Q: The target is a YopX family protein from Bacillota.

Target sequence: MIPKFRAWDTYEKEMLENVTPLFDDSNSMIAIITEFQIKGSAGTSEIEIESYDTTLNWDEFPYILMRSTGLKDTNGIESWEGNYLTKEGCWPFFIEWIENEGCLMAVPVNSVQKTNWKPVSVKELLDKGYVNNSNIYENPELLEGQNEYR

Starting minibinder sequence: SLREDLAGVEIVITYVRRNGRWHISVSVRGRRFDPDDPALKEALAEALARGLREEVREEGEPVDEADVARKVALAVSVVEQTQRLVEAILEEFN

Predicted structure:
């Protein structure tokens, strides 16, 4: 499986699909490639690289990377880092990288209210019928909305 | 935009400002750019610096040479890494 990335542009409020991030030796992201084109001719032995569109971290770099889990819900929707996972009548989760587990897992929304709650398997939730329902970047209010109710 | 022919490699660099951000598009035709060739790297850096100064002047801004140098170094690194990625893809075709 080849890792897949998408990026949230925090200035344009836009999701960029199929991006390729580049990093420096200090592991800082220095660019995102948003288009990448390779051309070849079946009638020739030459393959040419035609173009790529790259945004450099020159002045401002308002991109947040998200990784794919490689998993799909029952609607065939791929589950990405930052996506909410919901099921009617059940507590919602969102997908987050869990450093000490070294993988993407599901964390309950408002986990501060659930002290000692452990992350759960994304696959387990999808197998139980949870589905993707927006993400914490396009709808951040869903992450904090329950804390703001009276 | 900047068009350069560097040792039999045609490089087209387009500088686009969108919503206050600089974007760069690089097209390479012909032979692959060798990122380990210091003459090609120097020529690329000089072309990038020239193009960036021109774009800054067209925006009506004073040219800050230290900022230009920083940005050029970053751009050269990005082109080098992108070319290595391209080389890895082409090896899969062999």
């Amino acid at each position: 499986m080849i890792p897949k990335f998408r990026a949230w542009d925090t200035y344009e409020k836009e999701m960029l699909e199929n991006v390729t991030p580049l990093f420096d030796d200090s592991n800082s992201m220095i660019a995102i490639i948003t288009e990448f084109q390779i051309k070849g001719s079946a009638g020739t032995s030459e393959i040419e690289i035609e173009s790529y569109d790259t945004t450099l971290n020159w002045d401002e770099f308002p991109y947040i990377l998200m990784r794919s889990t490689g998993l799909k819900d029952t609607n065939g929707i791929e589950s990405w880092e930052g996506n909410y996972l919901t099921k009617e009548g059940c507590w919602p989760f969102f997908i987050e990288w869990i450093e000490n587990e070294g993988c993407l897992m599901a964390v309950p929304v408002n986990s501060v209210q659930k002290t000692n709650w452990k992350p759960v398997s994304v696959k387990e939730l999808l197998d139980k019928g949870y589905v993707n329902n927006s993400n914490i970047y396009e709808n951040p209010e869903l992450l904090e909305g329950q804390n703001e109710y009276r | 935009s900047l068009r350069e022919d560097l040792a039999g490699v045609e490089i087209v660099i387009t500088y686009v400002r969108r919503n206050g951000r600089w974007h760069i598009s690089v097209s390479v035709r012909g032979r692959r750019f060798d990122p380990d060739d210091p003459a090609l790297k120097e020529a690329l850096a000089e072309a990038l610096a020239r193009g960036l100064r021109e774009e800054v002047r067209e925006e009506g801004e004073p040219v800050d040479e230290a900022d230009v140098a920083r940005k050029v170094a970053l751009a050269v690194s990005v082109v080098e890494q992108t070319q290595r990625l391209v080389e890895a893809i082409l090896e899969e075709f062999n």

A: All structures and effects on binding discussed here are computed, not measured.

Q: What does Thr82 to Ser do in the binder's second helix?

A: It is predicted to boost binding. Thr82 rests against the target's Ile33 and Tyr52. Serine keeps Ile33, gives up Tyr52, and contacts the target's Thr54, forming a hydrogen bond with it. Shedding the methyl group may let the hydroxyl settle into a better position. This variant becomes the best design so far.

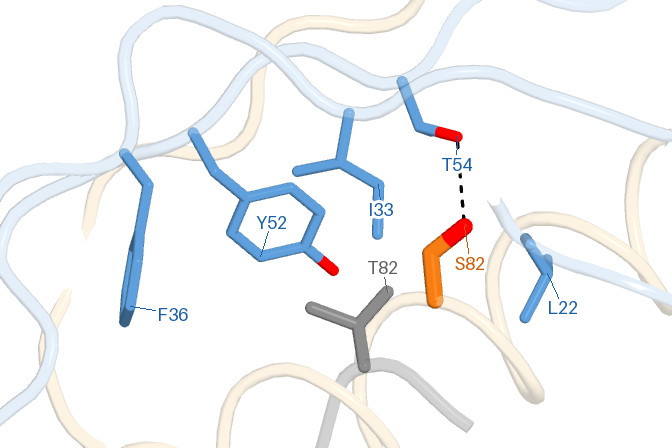
Thr82 to Ser, with the old side chain gray, the new one orange, and target residues including Ile33, Tyr52 and Thr54 blue. Each close-up shows one of several predicted models, with close polar atoms joined by dashes; the text counts only contacts that most of the models share.

Q: What about Ile24 to Pro, in the binder's third strand?

A: Predicted binding is sharply diminished. Ile24 makes a backbone hydrogen bond with the target's Leu56 and lays its side chain against Leu56 and Trp58. Proline holds none of these contacts, and the binder shifts. With no amide hydrogen and a constrained backbone, proline probably disrupts the pairing between binder and target strands.

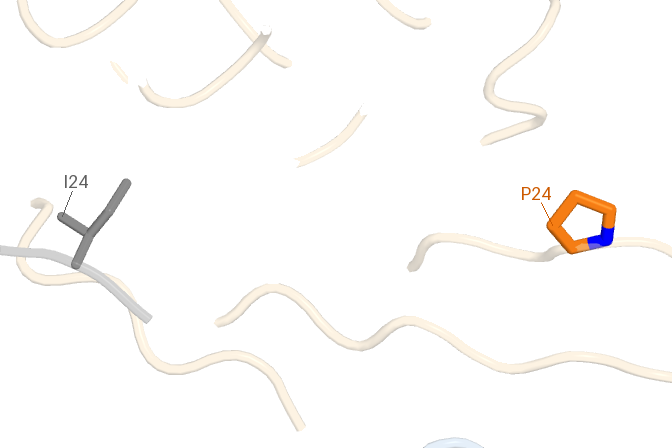
Ile24 to Pro, with the earlier binder overlaid on the new pose.

Q: How do Trp22 to Ser, Ile24 to Ala and Gln83 to Ile fare together?

A: They are predicted to diminish binding. In the binder's third strand, Trp22 and Ile24 bond to the backbone of the target's Trp58 and Leu56, respectively, and both touch Trp58. Gln83, in the second helix, hydrogen-bonds to the target's Tyr52. None of the replacements keeps a lasting contact, and the binder docks differently. Lost hydrophobic surface may matter, but the mutations cannot be judged separately.

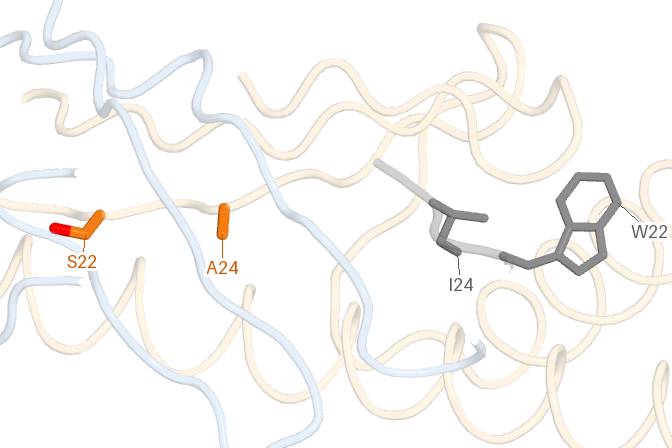
Trp22 to Ser and Ile24 to Ala, with the earlier binder overlaid on the new pose.

Q: And Leu85 to Phe, in the second helix?

A: The prediction is greatly diminished binding. Leu85 sits against the target's Thr20, Leu22 and Ile33. Phenylalanine trades Leu22 for Phe36, while the binder's Ser25 loses its hydrogen bond to the target's Thr55. The rigid ring may fit this spot less well than leucine and unsettle other contacts.

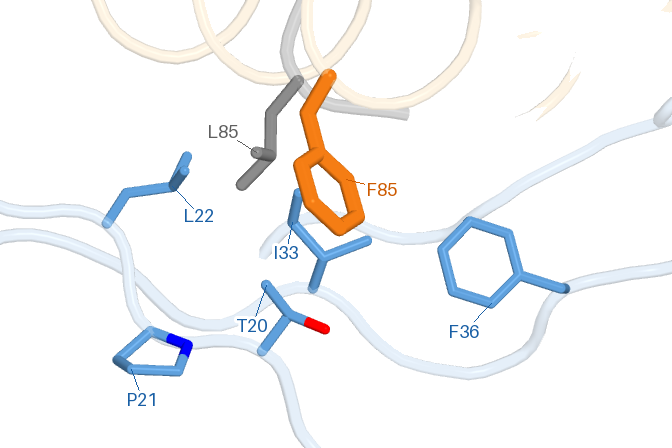
Leu85 to Phe beside the target's Thr20, Leu22, Ile33 and Phe36.

Q: What happens with Leu90 to Arg, further along that helix?

A: This mutation is expected to diminish binding severely. Leu90 nestles among the target's Ile38, Ile47, Glu48 and Ile49, whereas arginine only grazes Ile47. The binder moves, losing its backbone bond from Ile24 to the target's Leu56. A charged group seems ill suited to this isoleucine-rich patch, even with a glutamate nearby.

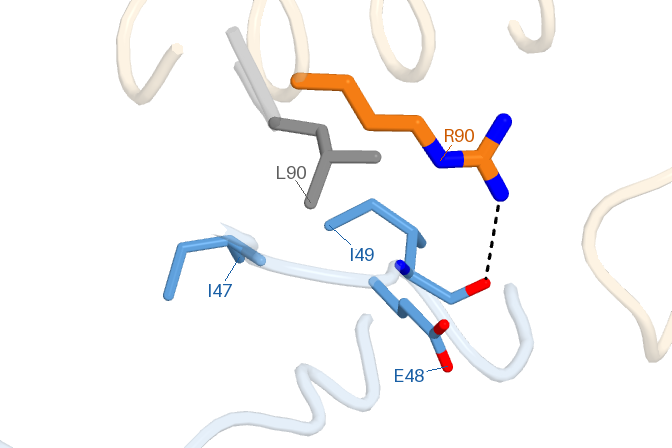
Leu90 to Arg near the target's Ile47, Glu48 and Ile49, with the earlier binder overlaid on the new pose.

Q: What comes of combining Arg31 to Tyr, Val78 to Met and Glu87 to Gln?

A: Binding is predicted to diminish steeply, and the variant cannot be placed reliably on the target. Beforehand, the binder's loop residue Arg31 has no lasting contact. In the second helix, Glu87 just brushes the target's Ile49, and Val78 leans on its Ile30 and Leu56. A longer methionine could crowd that site, though nothing isolates its effect.

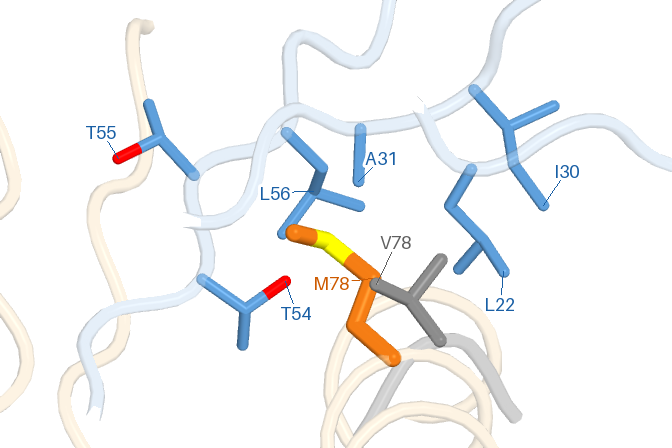
Val78 to Met near the target's Ile30 and Leu56, with the variant overlaid on the earlier design's pose.

Q: What is the effect of Val26 to Thr, in the third strand?

A: It greatly diminishes predicted binding. Val26 makes a backbone hydrogen bond with the target's Thr54, which threonine scarcely reaches. The binder's Ser25 also loses its bond to the target's Thr55. The two side chains are similar in shape, so the added polarity may be what loosens the strand.

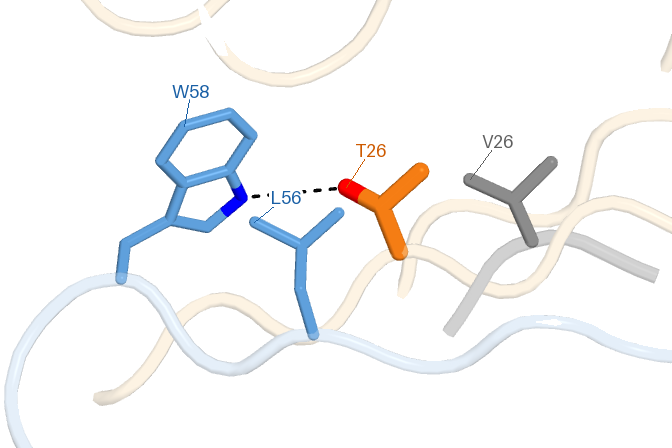
Val26 to Thr, with the target's Leu56 and Trp58 and the earlier binder overlaid on the new pose.

Q: How about His23 to Gln, Ser25 to Thr and Pro35 to Leu?

A: Together they are predicted to boost binding. In the binder's third strand, His23 touches the target's Asn57; glutamine hydrogen-bonds to Asn57 and Tyr63 and also touches Thr55. Thr25 preserves serine's bond to the target's Thr55 and adds contact with Asp53. Binder loop position 35 has no lasting contact either way. The better polar match along the strand is a plausible cause, though no single mutation can take the credit. All three carry forward in the best design so far.

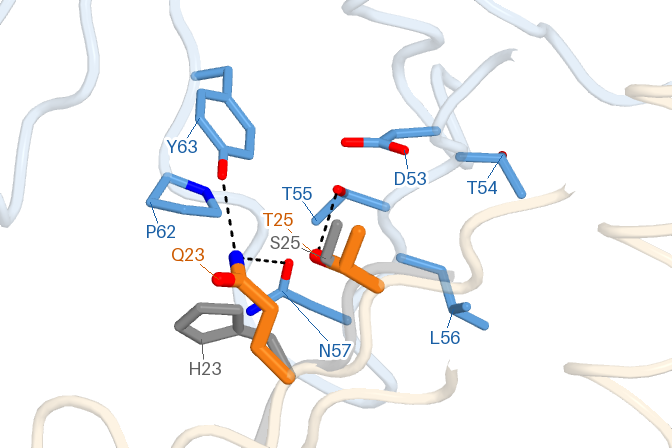
His23 to Gln and Ser25 to Thr beside the target's Asp53, Thr55, Asn57 and Tyr63.

Q: What does Lys71 to Tyr do in the second helix?

A: Modelled binding diminishes markedly. Lys71 lies against the target's Trp58 and makes a backbone hydrogen bond to it. Tyrosine keeps the contact but not the bond. The binder's Trp22 also parts from Trp58, and its Gln23 stops bonding to the target's Tyr63. Lysine may help hold the arrangement around Trp58 in a way tyrosine cannot.

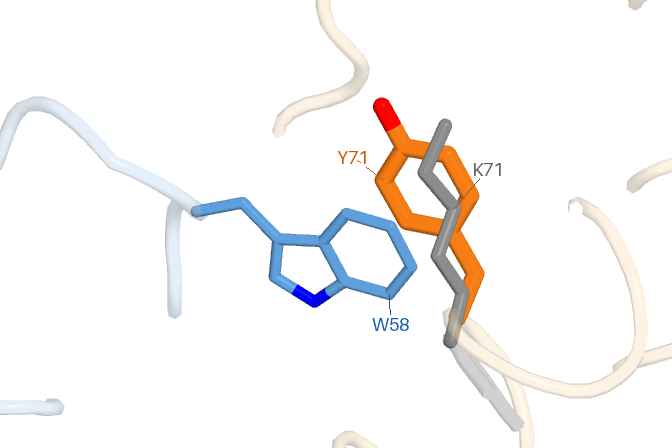
Lys71 to Tyr beside the target's Trp58.

Q: And Lys71 to His, Leu74 to Gln and Val86 to Phe, all in that helix?

A: The combination is predicted to diminish binding heavily, leaving no trustworthy model of the complex. Besides replacing Lys71, it puts a polar group where Leu74 meets the target's Leu56 and Trp58, and a large ring where Val86 fits among the target's Ile33, Phe36, Ile49 and Tyr52. Any of these changes could contribute.

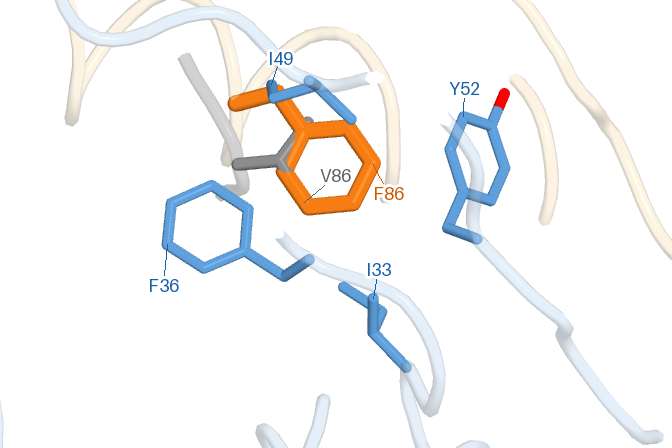
Val86 to Phe among the target's Ile33, Phe36, Ile49 and Tyr52.

Q: What about Asp5 to Asn, Ile24 to Tyr and Thr25 to Ala?

A: These strongly diminish predicted binding. Binder position 5, in the first strand, has no lasting target contact before or after. Tyr24 loses isoleucine's hold on the target's Leu56 and Trp58, and Ala25 loses threonine's contacts with Asp53 and Thr55. The binder shifts, probably because of the third-strand changes, though their shares are unknown.

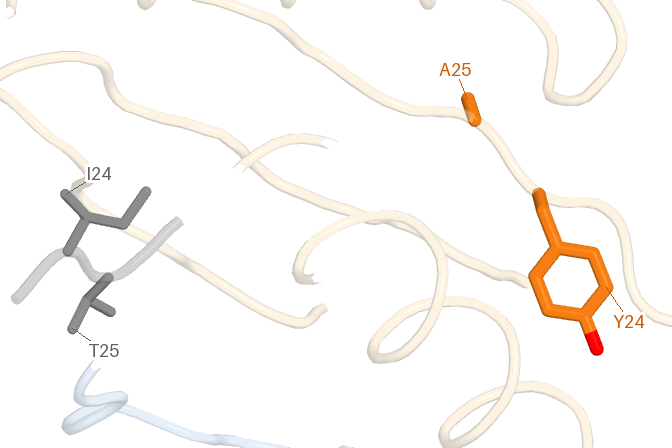
Ile24 to Tyr and Thr25 to Ala, with the earlier binder overlaid on the new pose.

Q: How does the variant with Arg18 to Met, Ile24 to Lys and Lys71 to Glu fare?

A: A large drop in binding is predicted, with no dependable placement on the target. Arg18, in the binder's second strand, forms salt bridges with the target's Asp9 and Glu12, which methionine cannot do. Lys24 brings charge to the target's hydrophobic Leu56 and Trp58, and Glu71 reverses a charge beside Trp58. Each is a possible cause.

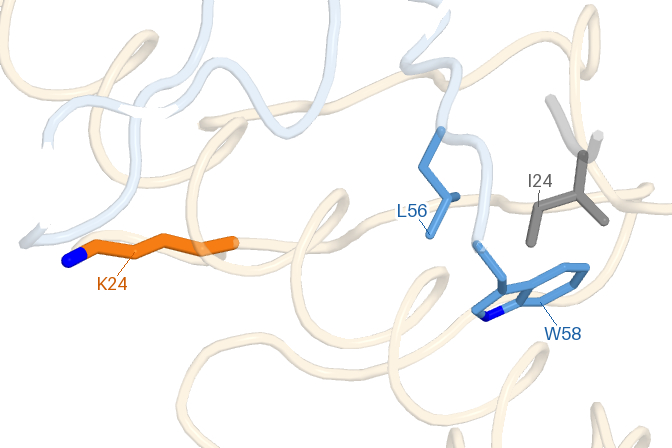
Ile24 to Lys near the target's Leu56 and Trp58, with the variant overlaid on the earlier design's pose.

Q: What happens with Ser82 to Gly?

A: Glycine is predicted to diminish binding drastically, and the binder's position becomes uncertain. It removes the side chain that touches the target's Ile33 and bonds to Thr54, and may also weaken the helix. Since serine does better than both threonine and glycine, the site appears to favor a small side chain with a hydroxyl.

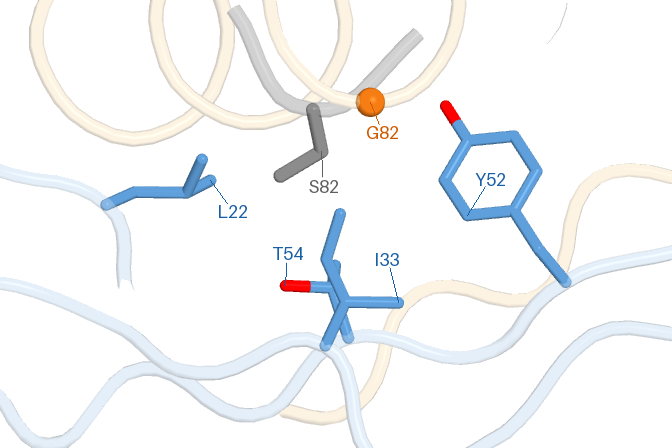
Ser82 to Gly near the target's Leu22, Ile33, Tyr52 and Thr54.

Q: And Lys71 to Met by itself?

A: Predicted binding is far weaker, with no reliable docked structure. Methionine resembles the nonpolar stem that lysine can lay against the target's Trp58, but it is uncharged, like tyrosine. The positive charge may matter near the target's acidic Asp59 and Glu60, although the contacts do not establish this.

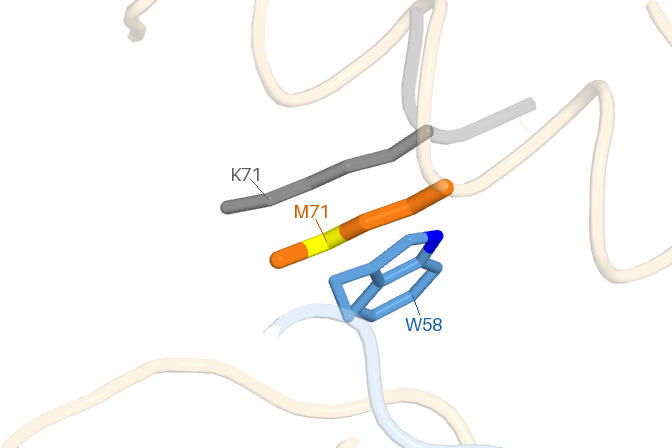
Lys71 to Met beside the target's Trp58, with the variant overlaid on the earlier design's pose.

Q: What does Leu74 to Phe do in the second helix?

A: It boosts predicted binding. Both side chains contact the target's Leu56 and Trp58, so the contacts alone do not explain the gain. The broader aromatic ring may cover this hydrophobic surface more fully. Phe74 is carried forward in the best design so far.

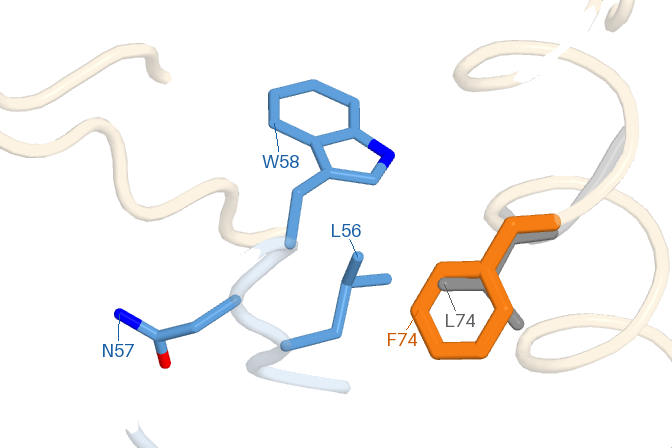
Leu74 to Phe beside the target's Leu56, Asn57 and Trp58.

Q: What about Val78 to Ala, one helical turn along?

A: This is expected to diminish binding. Val78 presses against the target's Leu56, while alanine only skims Leu22, Ile30 and Thr54. The binder's Ala75 also loses the target's Leu56, and its Leu85 loses Leu22. The smaller side chain probably leaves the site underfilled.

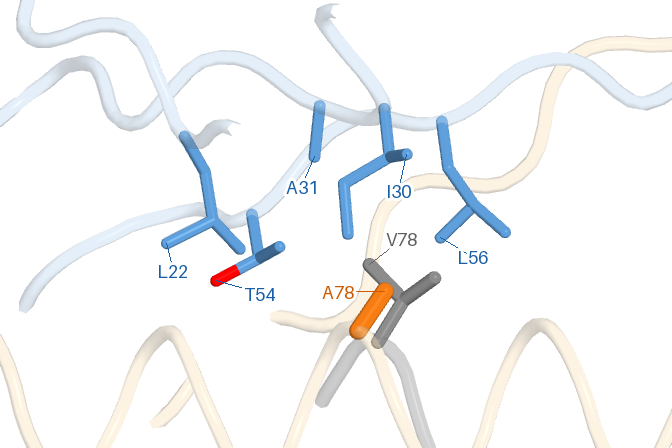
Val78 to Ala near the target's Leu22, Ile30, Thr54 and Leu56.

Q: How does Leu85 to Phe fare in the present background?

A: It is again predicted to diminish binding, though less severely. This time phenylalanine keeps leucine's contacts with the target's Thr20, Leu22 and Ile33, but the binder's Gln81 loses touch with Leu22. A poorer fit for the ring would be consistent with both results.

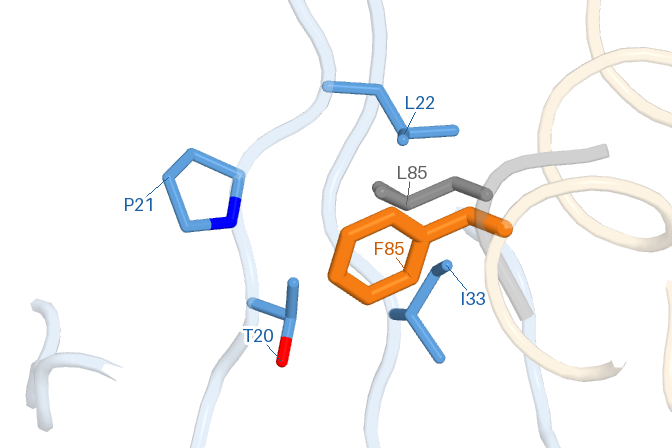
Leu85 to Phe beside the target's Thr20, Pro21, Leu22 and Ile33.

Q: Which design is best overall?

A: It is the one carrying His23 to Gln, Ser25 to Thr, Pro35 to Leu, Leu74 to Phe and Thr82 to Ser. Its interface is modelled with confidence, and it is predicted to bind far better than the starting design.

Final sequence: SLREDLAGVEIVITYVRRNGRWQITVSVRGRRFDLDDPALKEALAEALARGLREEVREEGEPVDEADVARKVAFAVSVVEQSQRLVEAILEEFN

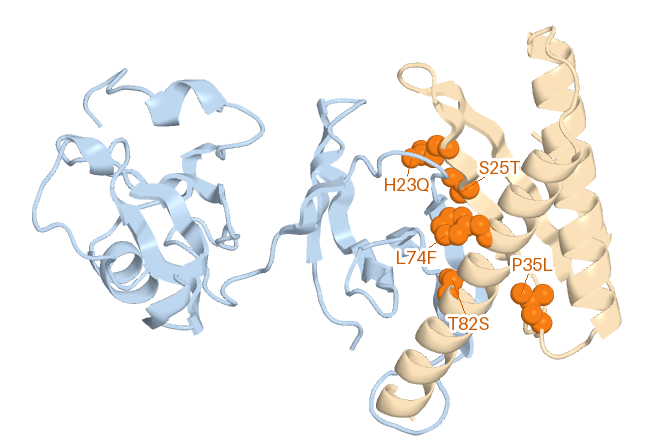
The final complex, with the target pale blue, the binder pale orange, and side chains that differ from the start as orange spheres.

Q: What does this target want from a binder?

A: The predictions favor a strand that pairs with the target's backbone from Glu50 to Leu56, backed by a largely hydrophobic helix face. On the binder's strand, they favor nonpolar Trp22, Ile24 and Val26, alternating with Gln23 and Thr25, which hydrogen-bond to the target's Asn57, Tyr63 and Thr55. Nearby, the binder's Arg18 complements the target's Asp9 and Glu12.

On the binder's helix, they favor Lys71 and aromatic Phe74 at the target's Trp58, Val78 against Leu56, and a small hydroxyl side chain at position 82 for Thr54. The binder's Leu85, Val86, Leu90 and Phe93 extend the hydrophobic contact across the target's Ile33, Ile49 and Ile47.

Among single changes to the binder, the predictions disfavor proline at 24, threonine at 26, tyrosine or methionine at 71, alanine at 78, glycine at 82, phenylalanine at 85 and arginine at 90. Extra hydrophobic bulk is favored at 74 but not at 85, so each side chain needs to suit its own site.